# Side-chain swaps in a minibinder against glutamyl-tRNA amidotransferase

The target is glutamyl-tRNA amidotransferase from Candidatus Hakubella thermalkaliphila.

Target sequence: MLLKERVIQDMQNSLKKGDKIRLSTMRLLLSEIKNLEKEKRISDLSDDDVLSVVRREIKRRDQALEEFRKTDRKDLVDKEERERQILEEYLPVQLSQEELEAMVRRVIQETGASSSREMGKVMGRMMQEVKGKADGKRVRQIVESLLS

Starting binder: MFFFDSSDNRFLRIIRLLPRFRDNRRENRGLSDEEIDQALYFAQRLYDSYEEQGNLEEFERLIQ

The two are predicted to dock like this:
Amino acid sequence: MLLKERVIQDMQNSLKKGDKIRLSTMRLLLSEIKNLEKEKRISDLSDDDVLSVVRREIKRRDQALEEFRKTDRKDLVDKEERERQILEEYLPVQLSQEELEAMVRRVIQETGASSSREMGKVMGRMMQEVKGKADGKRVRQIVESLLS
Amino acid sequence: MFFFDSSDNRFLRIIRLLPRFRDNRRENRGLSDEEIDQALYFAQRLYDSYEEQGNLEEFERLIQ
Repeated sequence: MLLKERVIQDMQNSLKKGDKIRLSTMRLLLSEIKNLEKEKRISDLSDDDVLSVVRREIKRRDQALEEFRKTDRKDLVDKEERERQILEEYLPVQLSQEELEAMVRRVIQETGASSSREMGKVMGRMMQEVKGKADGKRVRQIVESLLS
Repeated sequence: MFFFDSSDNRFLRIIRLLPRFRDNRRENRGLSDEEIDQALYFAQRLYDSYEEQGNLEEFERLIQ
């Protein structure tokens, strides 16, 4: 099943269950998918393009959470966290800390990297291999740790 | 429902509520497209919360 089709199905199911936050989140996600389809002039996005929209929407919420957590507005934090969790369900299964560290060590060995000056070499290879199964900031932190 | 854009004078008032952008204003630096997008998103989420609670008067006082 295409990822876009899954979003549509989940939206319909949320309506039937009366899950208002999930429904509104799915409607927003579908709207952003359609906006990207118009931009690219295609009728249906690939799963990779849909994932890029999901990651962008998660990033927006992560950035908002950073600001909202500095306030006493727990209601804003809770709503953003719930929406982020819903969006996160569409990401491929994320790599565990152990799995990601093992992958970084293997890539460092394969590239011959020995210092932080070679960060870009390792990061370029890593982002190609994780294919959305780890956040880029998380990957960078591990690479920095292992090359220091 | 109210939607912000970067040309809205109230948008400029809202960005001063974000410590992250407050220093840019003091240093008279422009915002990147990404920073503007983040500020608009923040502004919209804040507005929607006050609207849902029937507290738009308080929102207007906040952004004076």

All structures and effects described here are computed predictions, untested by experiment.

## F11L

Predicted affinity after F11L stands level with that of the parent sequence, the best design so far, which here is the starting binder. Position 11 lies in the binder's first helix, where neither phenylalanine nor leucine makes steady contact with the target. Phe11 stays.

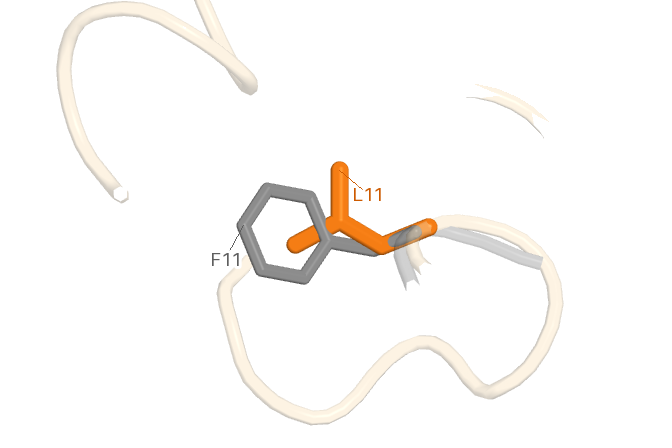
F11L, with the old side chain in gray and the new in orange; target residues, blue in these close-ups, are too distant to appear. Each close-up shows one of several predicted models, with close polar atoms joined by dashes; only those that persist from model to model count as bonds in the text.

## Y41Q

The computed effect of Y41Q on binding, judged against the parent sequence, is a large reduction. Tyr41, in the binder's third helix, rests against the target's Arg60, Arg61, Ala64 and Glu80 and hydrogen-bonds to Glu80. With glutamine, no reliable bound arrangement emerges. The amide can form hydrogen bonds, but probably cannot replace the ring's broad packing surface. Tyr41 is retained.

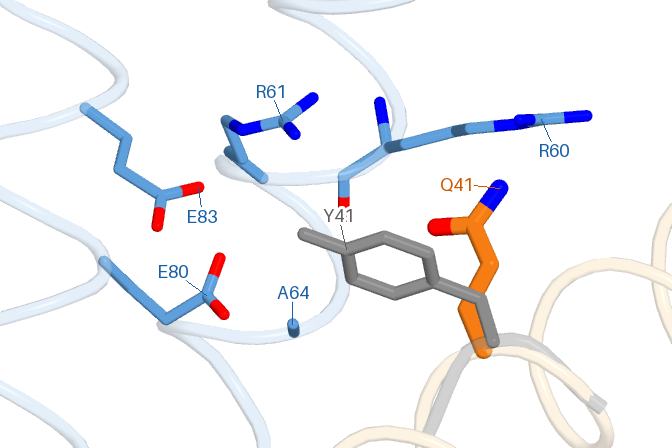
Y41Q, overlaid on the parent's pose, with target Arg60, Arg61, Ala64, Glu80 and Glu83.

## M1D

For the binder carrying M1D, the modelled association with the target is on par with that of the parent sequence. The swap adds an acidic side chain at the binder's N-terminus, where neither residue engages the target consistently. It is not adopted.

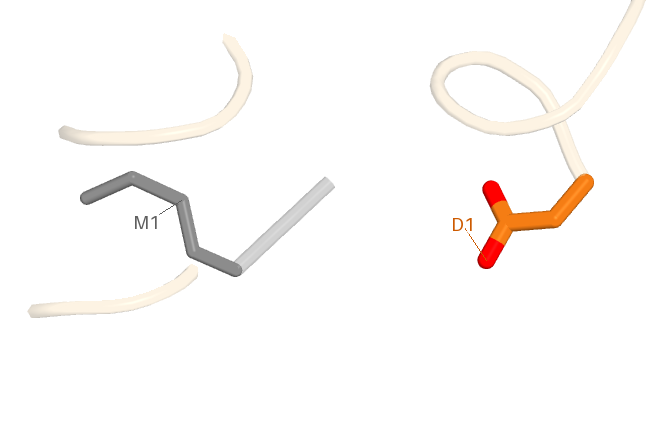
M1D, with the parent overlaid on the variant's pose and no target residue nearby.

## Q38M

Expected affinity after Q38M is about equal to the parent's. Gln38, in the third helix, leans on the target's Gln63. Methionine preserves that contact and also reaches Ala64, but the added nonpolar packing brings no evident advantage. The parent sequence is unchanged.

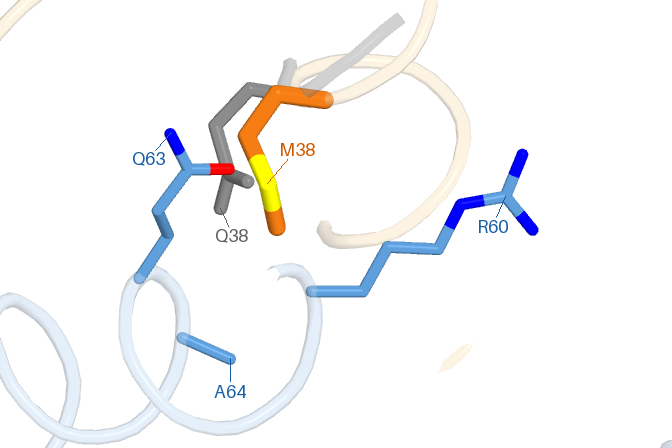
Q38M beside target Arg60, Gln63 and Ala64.

## Y41E

The predicted effect of Y41E is a steep reduction in binding, and the swap is dropped. The variant cannot be placed on the target with confidence. A carboxylate might seem suited to the target's Arg60 and Arg61, but it removes the ring that lay against them and puts negative charge where tyrosine hydrogen-bonded to the target's acidic Glu80.

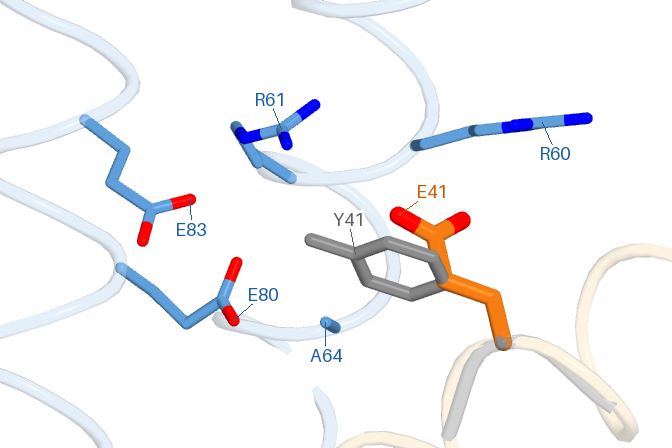
Y41E, overlaid on the parent's pose, with target Arg60, Arg61, Ala64, Glu80 and Glu83.

## R45D

With R45D, the modelled association is strongly disfavored relative to the parent sequence. Arg45, one helical turn beyond Tyr41, lies against the target's Phe68 and forms salt bridges with Glu80 and Glu83, despite the nearby positive charges of Arg61 and Lys79. Aspartate yields no dependable pose, plausibly because it is too short for that packing and repels the glutamates. Arg45 stays.

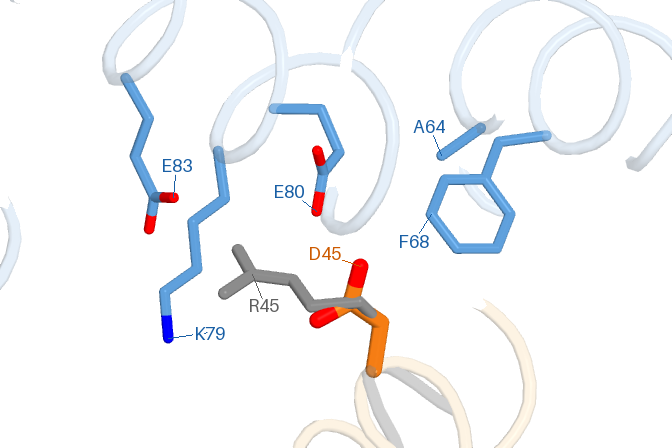
R45D, overlaid on the parent's pose, with target Ala64, Phe68, Lys79, Glu80 and Glu83.

## Y41D

Computed affinity after Y41D falls far below the parent's, so tyrosine is kept. Once again the binder has no well-defined position on the target. Because neutral glutamine fares as poorly as the acids, charge cannot be the whole explanation. The likelier common cause is loss of the ring's packing, together with the hydroxyl it presents to the target's Glu80.

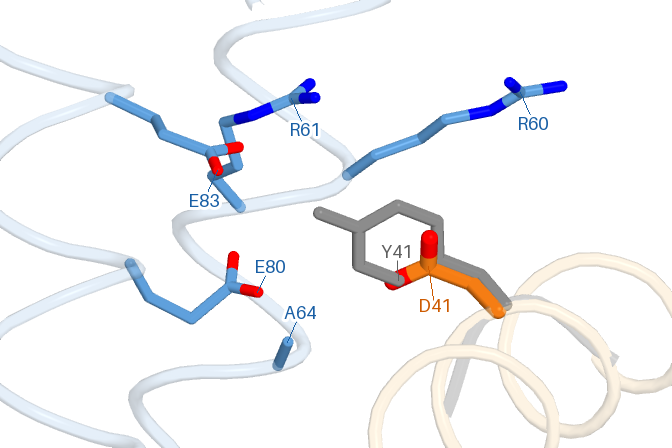
Y41D, overlaid on the parent's pose, with target Arg60, Arg61, Ala64, Glu80 and Glu83.

## Q38S

The predicted effect of Q38S on binding is an improvement. Where glutamine simply rested on the target's Gln63, serine hydrogen-bonds to it. Farther along the helix, the binder's Ser49 loses its hydrogen bond to target Asp75. A compact polar residue may let the helices settle together more comfortably. This variant becomes the parent sequence.

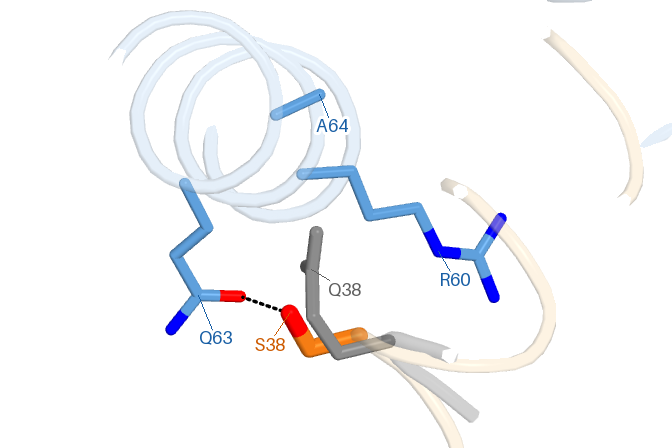
Q38S beside target Arg60, Gln63 and Ala64.

## Q53Y

The binder carrying Q53Y is expected to associate about as well as the new parent. Gln53, in the third helix, only grazes the target's Arg73 and Asp75, and tyrosine finds no lasting partner. Elsewhere, binder Glu34 gains a hydrogen bond to target Gln63, while binder Glu52 loses its salt bridge to target Lys79. These shifts may offset each other. Gln53 remains.

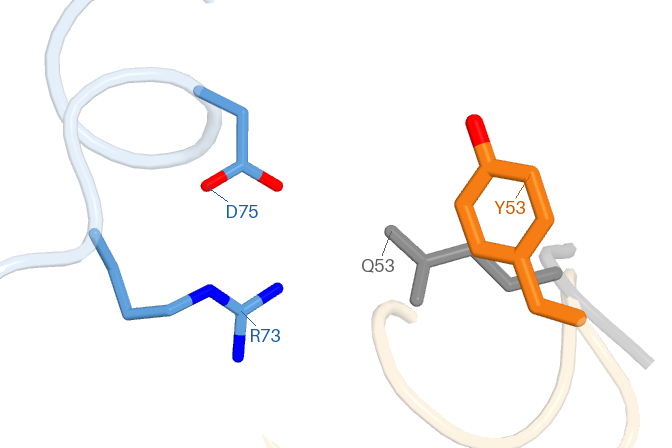
Q53Y near target Arg73 and Asp75.

## R45K

Predicted affinity after R45K matches that of the parent sequence. Lysine reproduces arginine's salt bridges to the target's Glu80 and Glu83 and its packing against Phe68 and Glu80. It stays near target Arg61 but is no longer close to Lys79, and binder Glu34 gains a hydrogen bond to target Gln63. Together with R45D, this suggests that a long, positive side chain matters more than arginine in particular. The parent keeps Arg45.

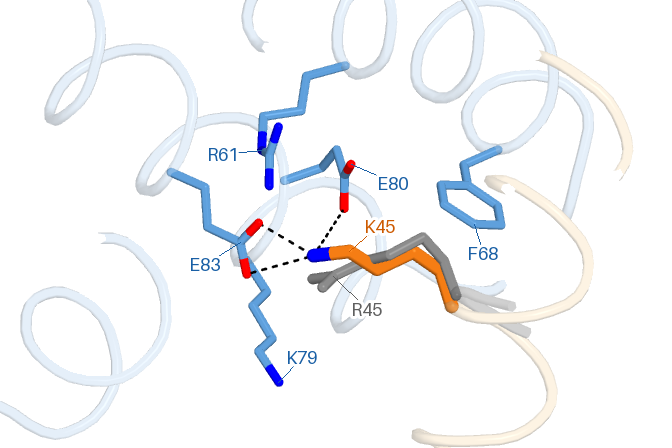
R45K among target Arg61, Phe68, Lys79, Glu80 and Glu83.

## S38N

The modelled effect of S38N is a large reduction in binding. Asparagine still hydrogen-bonds to the target's Gln63, so that bond alone cannot explain serine's advantage. The losses lie nearby: binder Asp37 gives up its salt bridge to target Arg60, Tyr41 its hydrogen bond to target Arg61, and Arg45 its packing on target Glu80. An amide held close to the backbone may unsettle the helix in a way that the longer, more flexible glutamine and methionine do not. Ser38 is retained.

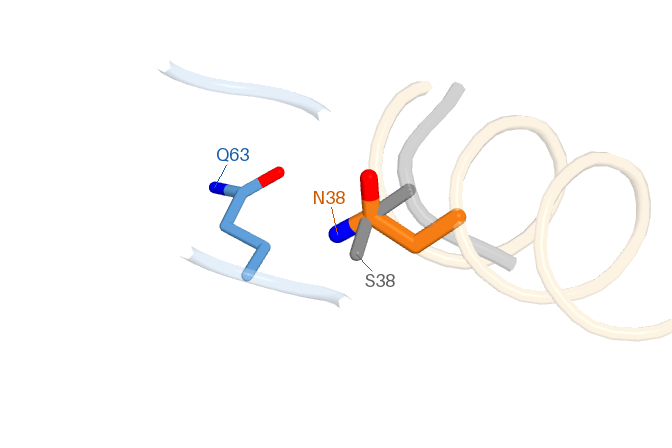
S38N beside target Gln63.

## F42L

For the binder carrying F42L, predicted association is comparable to the parent's. Phe42, in the third helix, contacts the target's Glu67 and Phe68; leucine does the same and adds Ala64. The binder's Leu18 shifts from target Glu67 to Phe68, and its Gln53 gains a hydrogen bond to target Asp75. Meanwhile Ser38 and Tyr41 lose their hydrogen bonds to target Gln63 and Arg61, respectively. An aromatic ring appears dispensable here, though Phe42 stays.

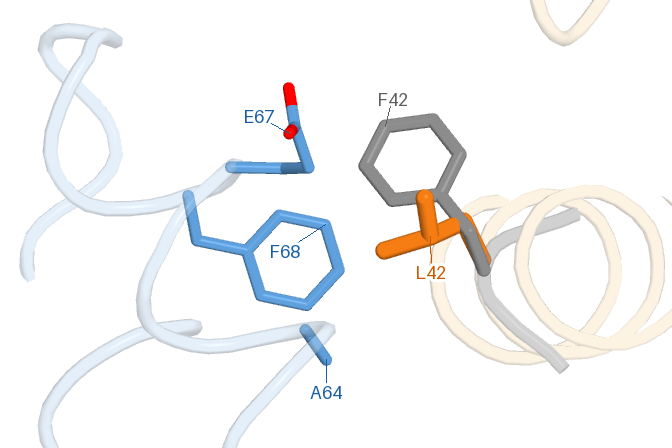
F42L with target Ala64, Glu67 and Phe68.

## E34L

Computed affinity after E34L stands below that of the parent sequence. Glu34, early in the third helix, forms a salt bridge with the target's Lys59, whereas leucine has no steady partner. A new hydrogen bond from binder Tyr50 to target Arg73 apparently fails to make up for the lost charge pair. The swap is set aside.

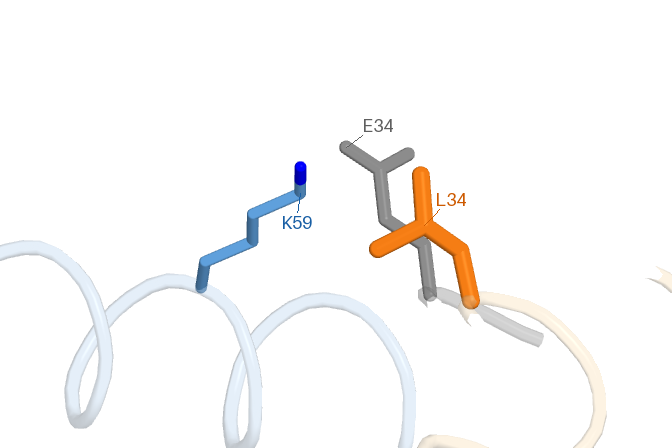
E34L near target Lys59.

## Y50W

The expected effect of Y50W on binding is a sharp reduction. Both rings, at this third-helix position, merely brush the target's Arg73. The binder even gains contacts, with Glu34 hydrogen-bonding to target Gln63 and Leu46 meeting target Phe68, so the contacts do not explain the decline. Tyr50 is kept.

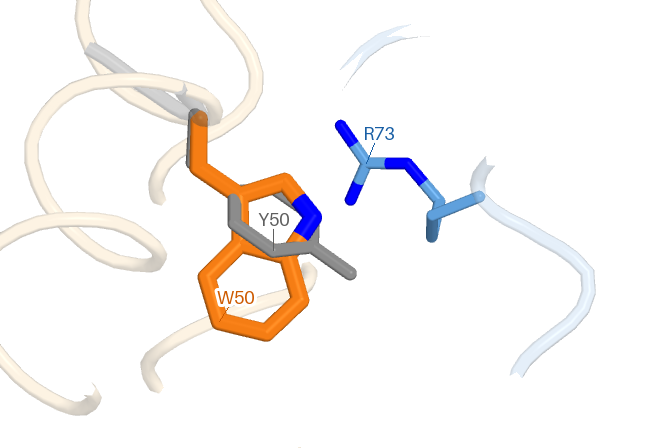
Y50W near target Arg73.

## D5S, F11L and N28P

With D5S, F11L and N28P together, predicted association is favored over that of the parent sequence. Positions 5 and 11 lie in the first helix and 28 in a loop, and none holds a steady target contact before or after. Yet the binder's Pro19 now meets the target's Glu67 and Lys70, and the backbone of its Arg20 hydrogen-bonds to Glu67.

The effect is presumably indirect, through the binder's shape or rigidity. F11L alone was neutral in the starting binder, and the other swaps were not tried separately, so none can take the credit. All three pass into the new parent sequence.

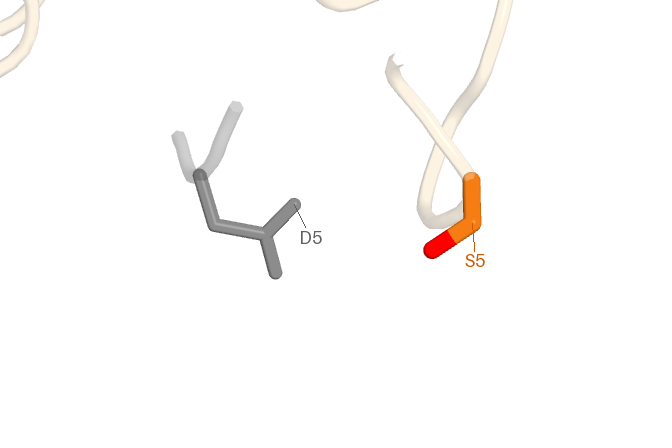
D5S, with the parent overlaid on the variant's pose and no target residue nearby.

## F2S, S7P and F42I

Modelled affinity after F2S, S7P and F42I is lower than the parent's. Position 2, in the N-terminal loop, and position 7, in the first helix, have no lasting target contact in either design. Ile42 keeps phenylalanine's contacts with target Glu67 and Phe68 and adds Ala64. However, binder Pro19 parts from target Lys70, the Arg20 backbone loses its bond to target Glu67, and Ser49 leaves target Leu76.

Proline may disturb the first helix, or β-branched isoleucine may fit less well than leucine did, but the causes cannot be separated. None of these swaps is kept.

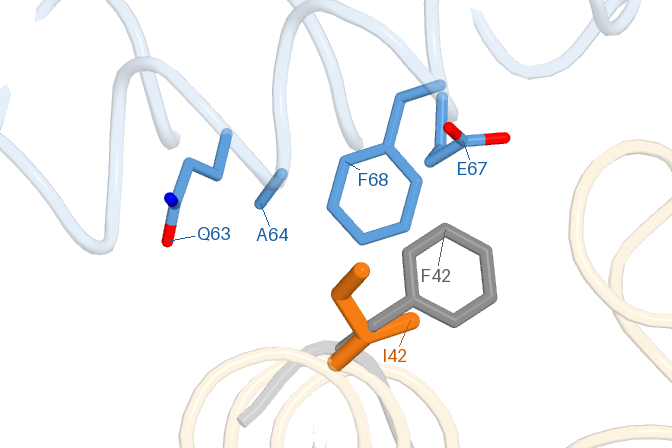
F42I with target Gln63, Ala64, Glu67 and Phe68.

## L18V

The predicted effect of L18V on binding is an improvement. Position 18 sits in the loop just before the second helix, and both leucine and valine rest against the target's Glu67. The shorter side chain may fit better, although the unchanged contact offers no explanation. The swap is adopted.

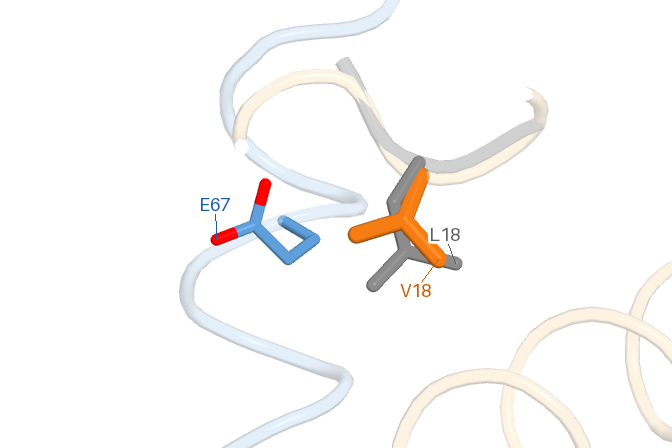
L18V beside target Glu67.

## The resulting design

The L18V variant is the best design overall. It carries D5S, F11L, L18V, N28P and Q38S, has a confidently modelled interface, and is predicted to bind far better than the starting binder.

Final binder: MFFFSSSDNRLLRIIRLVPRFRDNRREPRGLSDEEIDSALYFAQRLYDSYEEQGNLEEFERLIQ

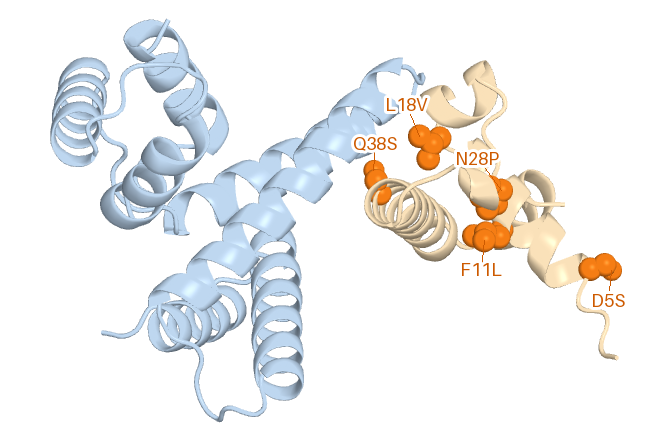
The final complex, with the target in pale blue, the binder in pale orange and side chains that differ from the start as orange spheres.

## What the target asks of a binder

The predictions favor an interface carried by the binder's third helix. Position 41 calls for tyrosine, packed against target Arg60, Arg61, Ala64 and Glu80 and hydrogen-bonded to Arg61 and Glu80. Position 45 needs a long cation, arginine or lysine, for target Glu80 and Glu83. Between them, phenylalanine or leucine at 42 covers target Glu67 and Phe68.

Around this center, the models favor glutamate at 34, facing target Lys59, and serine at 38, although its bond to target Gln63 is not a steady feature of the final complex. Binder Ser49 meets target Arg73 and Leu76, and Glu52 pairs with target Lys79, but neither was varied. Valine is preferred to leucine at 18, where it joins Pro19 and Arg20 against target Glu67.

The predictions argue against glutamine or an acid at 41, aspartate at 45, asparagine at 38, leucine at 34 and tryptophan at 50. Extra contacts alone do not ensure better predicted binding, and residues away from the target can matter, probably by shaping how the binder presents its interface.